# Side-chain swaps in a minibinder against a Myroides DUF4142 protein

The target is a DUF4142 domain-containing protein from Myroides.

Target sequence: MKVALIWFVSFISFFQVSTTDLSKSFQQASLSAEQAQAFYEKALTIKTTDESATLYKGAALVTLAKFEKKIKVKKDLVKEGALLIEAAIEKEPANVEFRLVRLIIQENTPKIVGYYKNIDSDKNMLIKQYSQQTTALKKWIKSYAEQSKAFTADDRNKLL

Starting binder sequence: SAIDELSPKQKKLLKEYIEFKADGDPEREKIVIEKLEKMSKEELIQLLENFLRDINKYWGDDQ

Backbone model:
């Protein structure tokens, strides 16, 4: 009894935030300042074997910009976030999840900020690579395509 | 210039626009101001309306 209690406490390990948890948090992060902050904190603590941590840190900075008061601070956060997103994609240019995240961010950032030039190329890559993705990523792409102005009706039909 | 003809609110917003476009670069700020000084009042108002519309579409009620 006593020994089992001690070992139980000793075996409570630190749980890492998974990339699945991080992507779910990103999808909700624009709903409130609280959710944007929670997403940012998750993105800071994640450890990954790929560039997902860098990508989602960038996404978190852009998401936080929505809830900042000053327009200049908003722009600075988007620029900093964009640098991290671009660095992650430069290292993993074929990563479809990363291209989806960049598409979501670029489509939902004010055009005057200047971060919008990859919308068409990312959308076309998502369509081209759709059939090869996991069930979870296919569901996310399809869900976003239904609300995105970048996707035409023909584009959505190619997602089967 | 037509900038002097703007309302106080419009001048404040124009200052935010200049700061946004200059991005902390004094040389870029000079270029932005020079372009604005060549614009009519109507062009300045339209520019400020477009700026707010773009900001508010994506960032909402933070203005």

All structures and effects on binding described here come from computed models of the complex, and none has been measured.

## 1. Phe20Trp, Lys21Met and Gly24Asp

The first step combines Phe20Trp and Lys21Met in the binder's first helix with Gly24Asp in the following loop. Phe20 rests against target Ile71, Lys75, Ile112 and Val113, while Lys21 only grazes target Ile112 and Gly24 target Lys72.

Computed binding goes up, and the variant becomes the parent sequence. Trp20 keeps the old contacts, reaches target Lys74 and hydrogen-bonds to the Ile112 backbone. Met21 packs against target Ile112, and Asp24 forms a salt bridge with target Lys72, albeit near the like-charged Asp76. The indole's larger surface and NH donor plausibly contribute, but no swap can be credited individually.

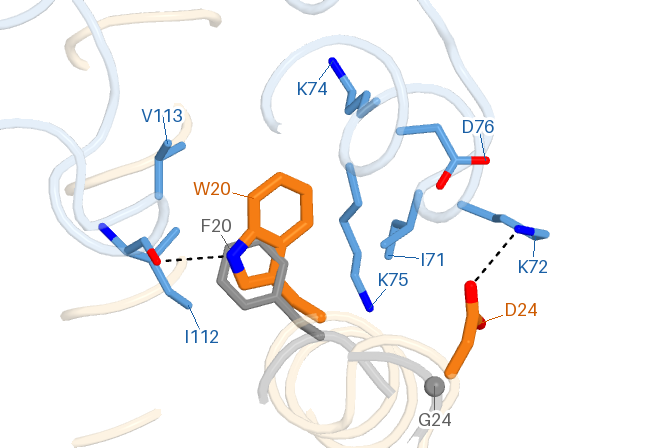
Phe20Trp and Gly24Asp beside target Ile71, Lys72, Lys75 and Ile112, with old side chains gray, new ones orange and target residues blue. Dashes in these pictures mark polar contacts in a single prediction; the description keeps to bonds found in a majority of the models.

## 2. Asp54Ala

In the binder's third helix, Asp54 touches target Pro110 and Lys111 and hydrogen-bonds to the backbone of Lys111 and Ile112. Swapping it for alanine is predicted to destabilize the complex, so the parent sequence stands. The binder shifts, leaving Ala54 against target Ile112. A methyl group cannot accept hydrogen bonds, which may explain the cost.

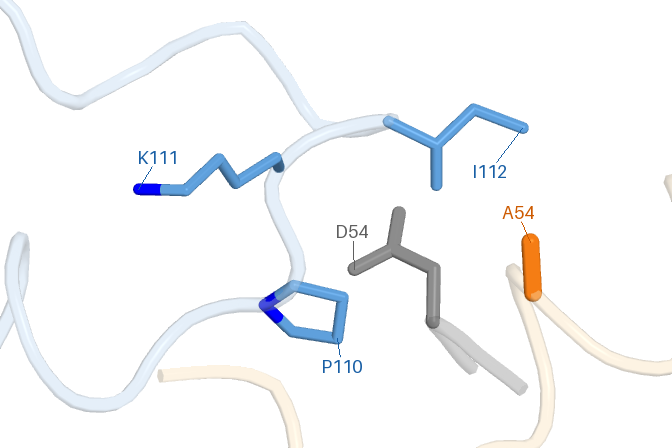
Asp54Ala with target Pro110, Lys111 and Ile112.

## 3. Asp54Thr

Asp54Thr offers a hydroxyl to the same stretch of target backbone, at Lys111 and Ile112. The variant ranks far lower and is set aside. No reliable bound arrangement emerges, so contacts cannot explain why threonine fares worse than alanine, although its branched side chain may suit the helix poorly.

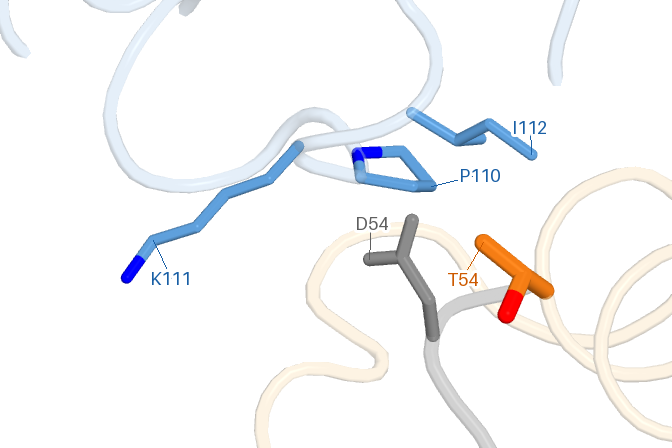
Asp54Thr near target Pro110, Lys111 and Ile112.

## 4. Tyr58Thr

Tyr58Thr shortens a residue in the binder's C-terminal loop that lies along target Asn108, Thr109, Pro110 and Lys111. The swap is expected to hurt and is not kept. Thr58 merely brushes target Lys66, and binder Tyr17 and Met21 lose their hold on target Ile112. The cause may be how threonine shapes the loop, rather than side-chain size alone.

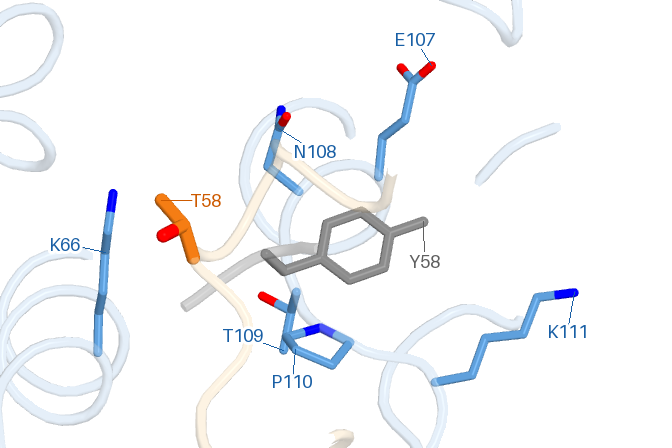
Tyr58Thr with target Lys66 and the stretch from Glu107 to Lys111.

## 5. Asp23His

Binder Asp23, in the loop after the first helix, forms salt bridges with target Lys75 and Lys79. With Asp23His, computed binding goes down, and aspartate stays. His23 makes only glancing contact with target Val113. A mostly neutral ring is probably a poor partner for these lysines, even though binder Asp24 picks up a bridge to Lys75.

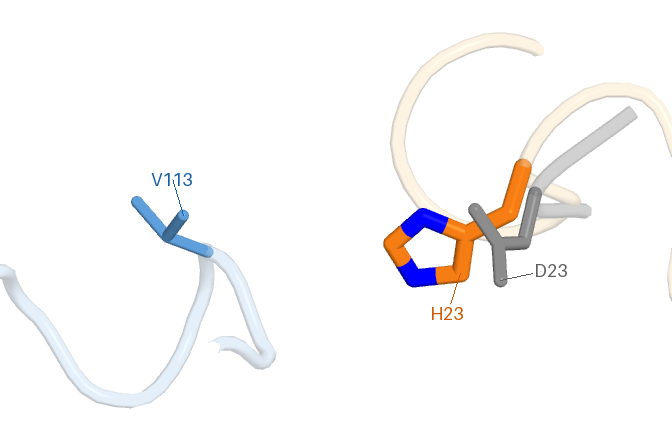
Asp23His near target Val113, with the old binder laid onto the new pose.

## 6. Trp20Tyr

Trp20Tyr changes the binder ring lodged among target Ile71, Lys74, Lys75, Ile112 and Val113. It is predicted to destabilize the complex severely and is discarded. The model cannot place the binder with confidence. Tyrosine may be unable to match the indole's shape and its hydrogen bond to the target backbone, but the size of the loss is unexplained.

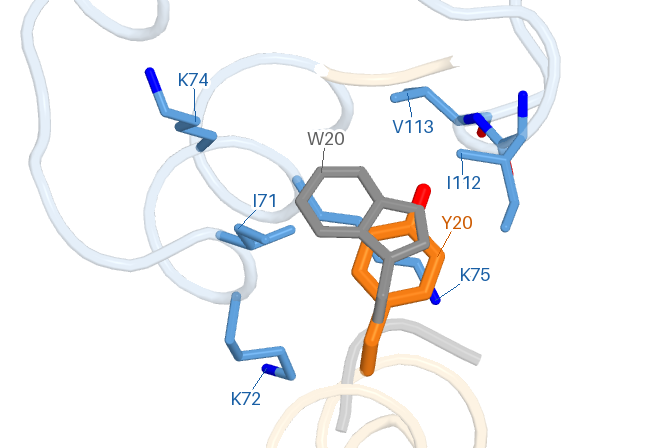
Trp20Tyr among target Ile71, Lys74, Lys75, Ile112 and Val113.

## 7. Trp59Ser

From the binder's C-terminal loop, Trp59 contacts target Ala65, Lys66, Lys74, Val78, Pro110 and Val113. Trp59Ser sends computed binding sharply down, leaving the parent sequence unchanged. No dependable pose remains, presumably because a small polar residue cannot cover this broad patch of aliphatic side chains and lysine stems.

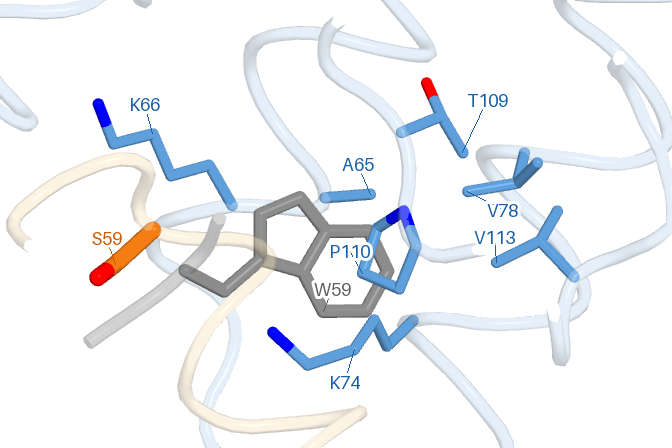
Trp59Ser with target Ala65, Lys66, Val78, Pro110 and Val113.

## 8. Glu19Asp

Glu19Asp removes a methylene from a first-helix binder residue that touches target Ile71 and bonds through its backbone to target Lys75. This variant ranks lower and is dropped. Asp19 retains the backbone bond but loses Ile71. Since the charge is the same, shorter reach or weaker helix propensity is the likely cause.

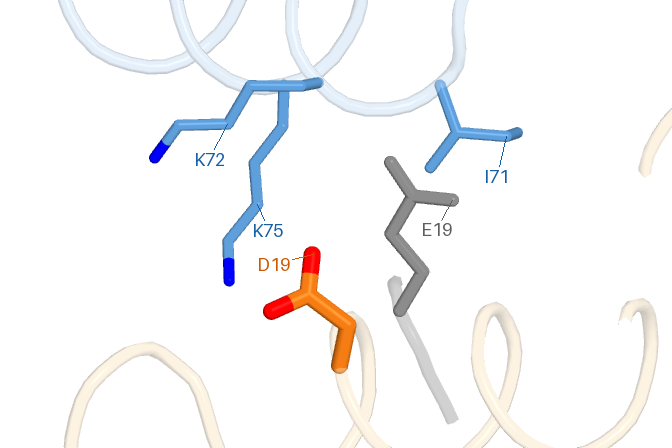
Glu19Asp beside target Ile71, Lys72 and Lys75.

## 9. Glu16Tyr, Trp20Tyr and Phe51Val

This step joins Glu16Tyr and Trp20Tyr in the binder's first helix to Phe51Val in its third. Glu16 touches target Ile71, Phe51 touches target Ile112, and Trp20 spans both.

Together the swaps are expected to hurt, and none is retained. Tyr16 and Val51 keep their predecessors' partners, but Tyr20 lacks the contact with target Lys74 and the hydrogen bonds that Trp20 made. Binder Asp23 also cedes its bridge with target Lys75 to Asp24. The contacts do not show why tyrosine at position 20 costs less here than alone.

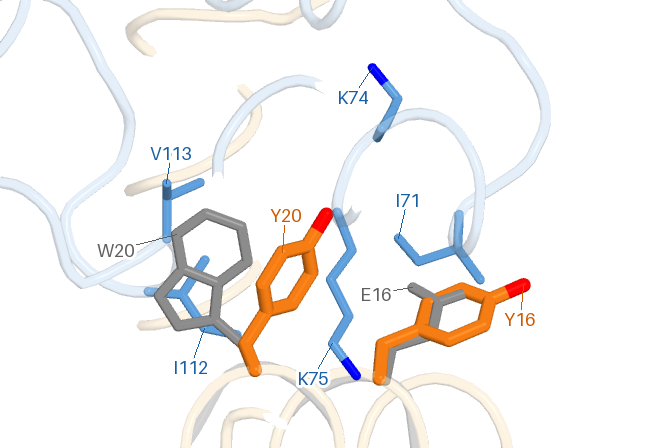
Trp20Tyr and Glu16Tyr near target Ile71, Lys75 and Ile112, with the old binder laid onto the new pose.

## 10. Glu16Leu, Glu19Phe and Trp20Asp

Glu16Leu, Glu19Phe and Trp20Asp alter first-helix binder residues that all touch target Ile71, with Trp20 also reaching Ile112 and Val113. The combination ranks far lower and is abandoned. It yields no trustworthy pose. A carboxylate in the indole's largely nonpolar site is a plausible cause, though the other swaps may contribute.

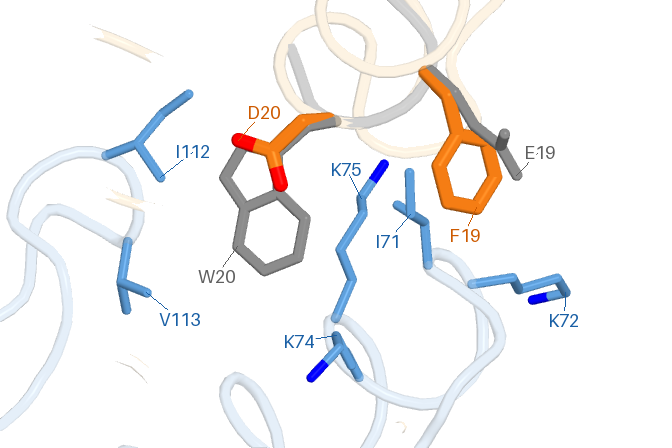
Trp20Asp and Glu19Phe near target Ile71, Lys75 and Ile112, with the variant laid onto the earlier design's pose.

## 11. Tyr58Asn

Tyr58Asn puts a small amide in place of the binder ring lying along target Asn108 to Lys111. The swap is predicted to stabilize the complex and enters the parent sequence.

Asn58 itself scarcely meets the target, but the binder shifts. Its Phe51 and Ile55 now reach target Ile71, and its Asp54 packs against target Ile112 while giving up the bond to Lys111. The benefit therefore seems indirect. Asparagine may permit a loop conformation that neither tyrosine nor threonine favors.

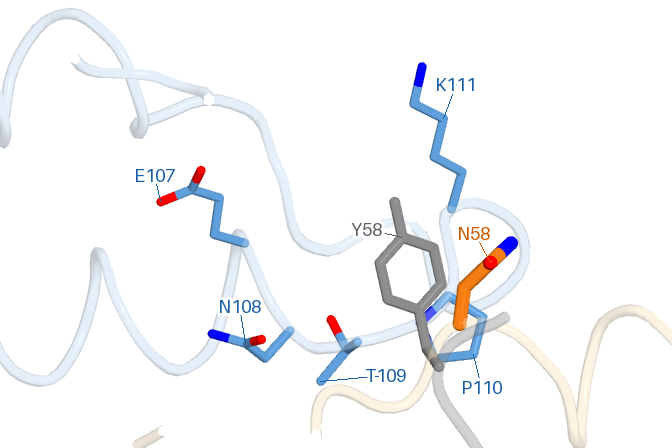
Tyr58Asn alongside target Glu107 to Lys111.

## 12. Trp20Phe, Asp24Gly and Asn58Lys

Trp20Phe and Asp24Gly restore starting residues, while Asn58Lys adds a positive charge. In the current parent sequence, Trp20 bonds to the target's Ile112 backbone, Asp24 pairs with target Lys79, and Asn58 skims target Asn108 to Pro110.

Computed binding goes down steeply, and the swaps are rejected. The binder docks differently: Phe20 finds nonpolar contacts but no hydrogen bonds, and neither Gly24 nor Lys58 engages the target consistently. Lost polar bonds and a more positive binder facing a lysine-rich surface could both matter.

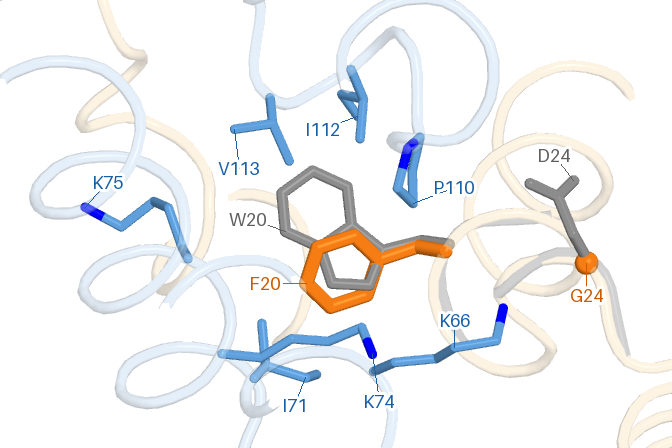
Trp20Phe and Asp24Gly with target Ile71, Lys74, Pro110 and Ile112, the old binder laid onto the new pose.

## 13. Asp54Leu, Gly60His and Asp61Ser

Asp54Leu changes a binder residue now resting on target Ile112, while Gly60His and Asp61Ser alter the C-terminal loop. The Gly60 backbone bonds to target Ser30, Lys66 and Asn108, and Asp61 bonds to Ser30 and forms a salt bridge with Lys66.

The set is expected to hurt greatly and goes no further. Leu54 still touches target Ile112, but His60 only packs against target Ser30, which Ser61 hardly reaches. Loss of the loop's polar network is a likely reason, though no single swap is isolated.

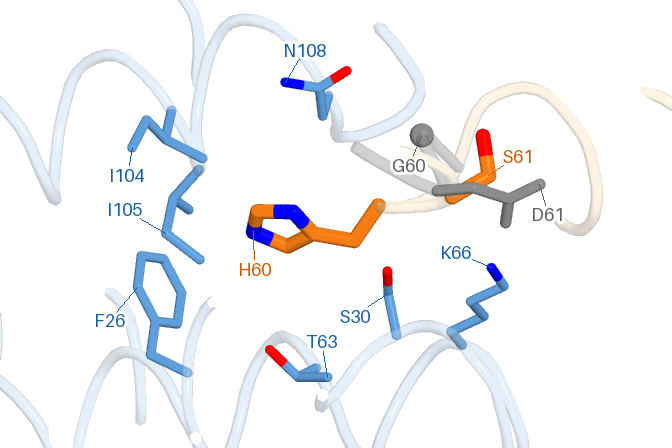
Gly60His and Asp61Ser near target Ser30, Lys66 and Asn108.

## 14. Trp59Glu

Binder Trp59 now lies against target Val62, Ala65, Lys66, Thr109, Pro110 and Val113. With Trp59Glu the design ranks far lower, so tryptophan remains. Glu59 just grazes target Glu107 and Asn108, and binder Gly60 and Asp61 lose backbone hydrogen bonds. As with serine, the result suggests that this site needs nonpolar bulk, despite the lysines nearby.

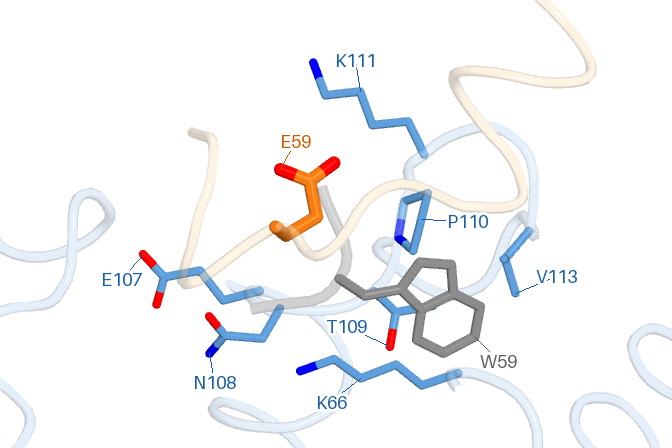
Trp59Glu with target Lys66, Glu107, Asn108, Pro110 and Val113.

## 15. Leu14Ala, Trp20Phe and Asn58Lys

Leu14Ala trims a first-helix binder residue with no persistent target contact. It accompanies Trp20Phe, between target Ile71 and Ile112, and Asn58Lys, at the edge of target Asn108 to Pro110.

These swaps are predicted to destabilize the complex strongly and are not adopted. In a shifted pose, Phe20 lacks the contact with target Lys74 and the bond to Ile112, while Ala14 and Lys58 find no stable target partner. The resemblance to step 12 casts suspicion on the shared swaps without separating them.

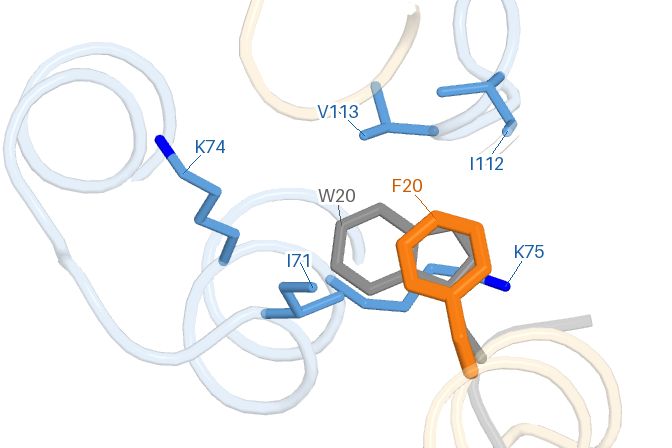
Trp20Phe among target Ile71, Lys74, Lys75, Ile112 and Val113.

## 16. Leu13Arg, Trp20Glu and Asp62Ser

Leu13Arg and Trp20Glu place charges in the binder's first helix, where Leu13 brushes target Ile71 and Trp20 fills the adjoining site. Asp62Ser changes a loop residue that contacts target Asn108 and Gln147. Computed binding goes far down, and the parent sequence is retained. No convincing complex forms in the model. As in step 10, an acid at position 20 is a likely but unproven cause.

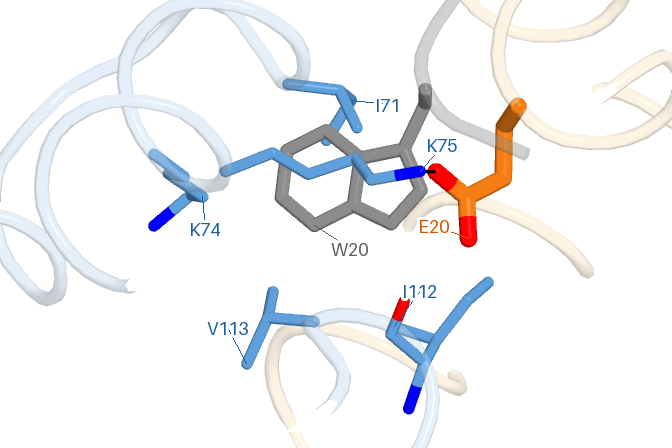
Trp20Glu beside target Ile71, Lys75, Ile112 and Val113.

## 17. Gln63Met

Gln63Met replaces the binder's terminal residue, which touches target Phe26, Gln27, Ser30 and Ile104 and bonds to the Phe26 backbone. The ranking is essentially unchanged, and glutamine stays. Met63 settles against target Ile105 and Asn108 instead, while binder Asp62 loses its bond to Asn108. The chain end seems to trade one set of contacts for another of similar value.

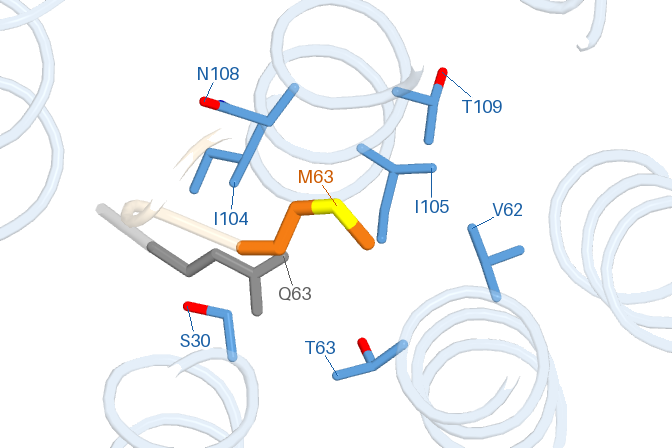
Gln63Met near target Ser30, Ile104, Ile105 and Asn108.

## 18. Gly60Trp

Gly60Trp adds a large side chain where the binder's loop meets target Ser30, Lys66 and Asn108 through backbone hydrogen bonds. The swap is expected to help and is carried forward.

Trp60 packs against target Ser30, Thr63, Ile104, Ile105 and Asn108, keeping only the backbone bond to Asn108. Binder Trp59 releases target Val62 but regains Lys74 and Val78. Covering this partly nonpolar patch probably outweighs the hydrogen bonds that the loop gives up.

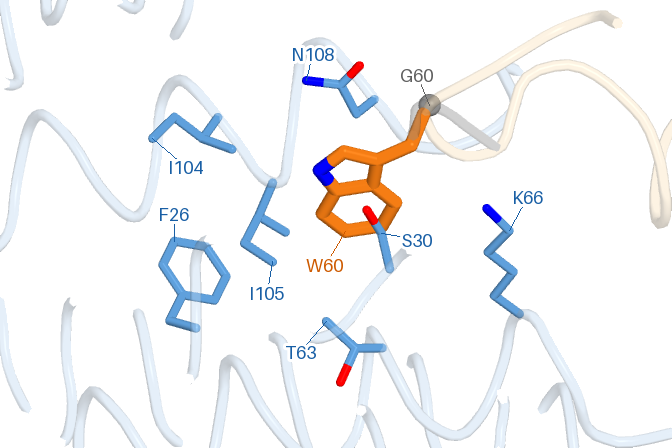
Gly60Trp with target Ser30, Thr63, Ile104, Ile105 and Asn108.

## What the target wants from a binder

The best design carries Phe20Trp, Lys21Met, Gly24Asp, Tyr58Asn and Gly60Trp. It ranks far higher than the start, and its interface is predicted with confidence.

Final binder sequence: SAIDELSPKQKKLLKEYIEWMADDDPEREKIVIEKLEKMSKEELIQLLENFLRDINKNWWDDQ

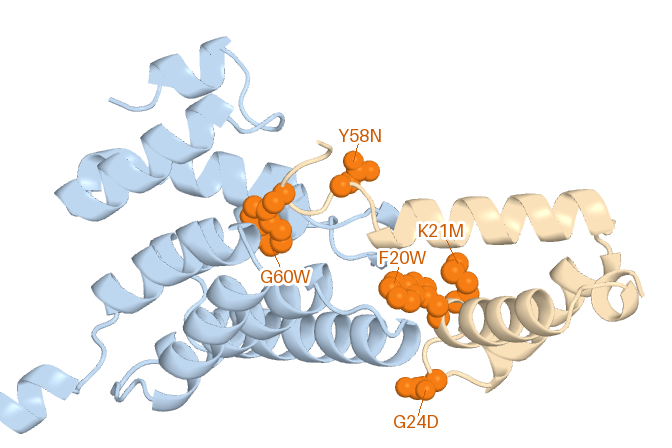
The whole final complex, with the target pale blue, the binder pale orange and side chains that differ from the start as orange spheres.

The predictions favor an interface carried by tryptophans at binder positions 20, 59 and 60. Trp20 spans target Ile71 and Ile112 and bonds to the latter's backbone, Trp59 covers target Ala65, Val78, Pro110 and Val113, and Trp60 extends to target Ile104 and Ile105. Binder Met21, Phe51 and Ile55 add nonpolar packing around target Ile112.

Around this core, the models favor acidic residues, with binder Asp23 and Asp24 facing the target's Lys75 and Lys79 region and Asp61 facing its Lys66. Among the residues tried, they also prefer glutamate at binder position 19, aspartate at 54 and asparagine at 58, whereas position 63 tolerates methionine. They argue against smaller rings or acids at 20, serine or glutamate at 59, threonine at 54 or 58, and removing the charge at 23.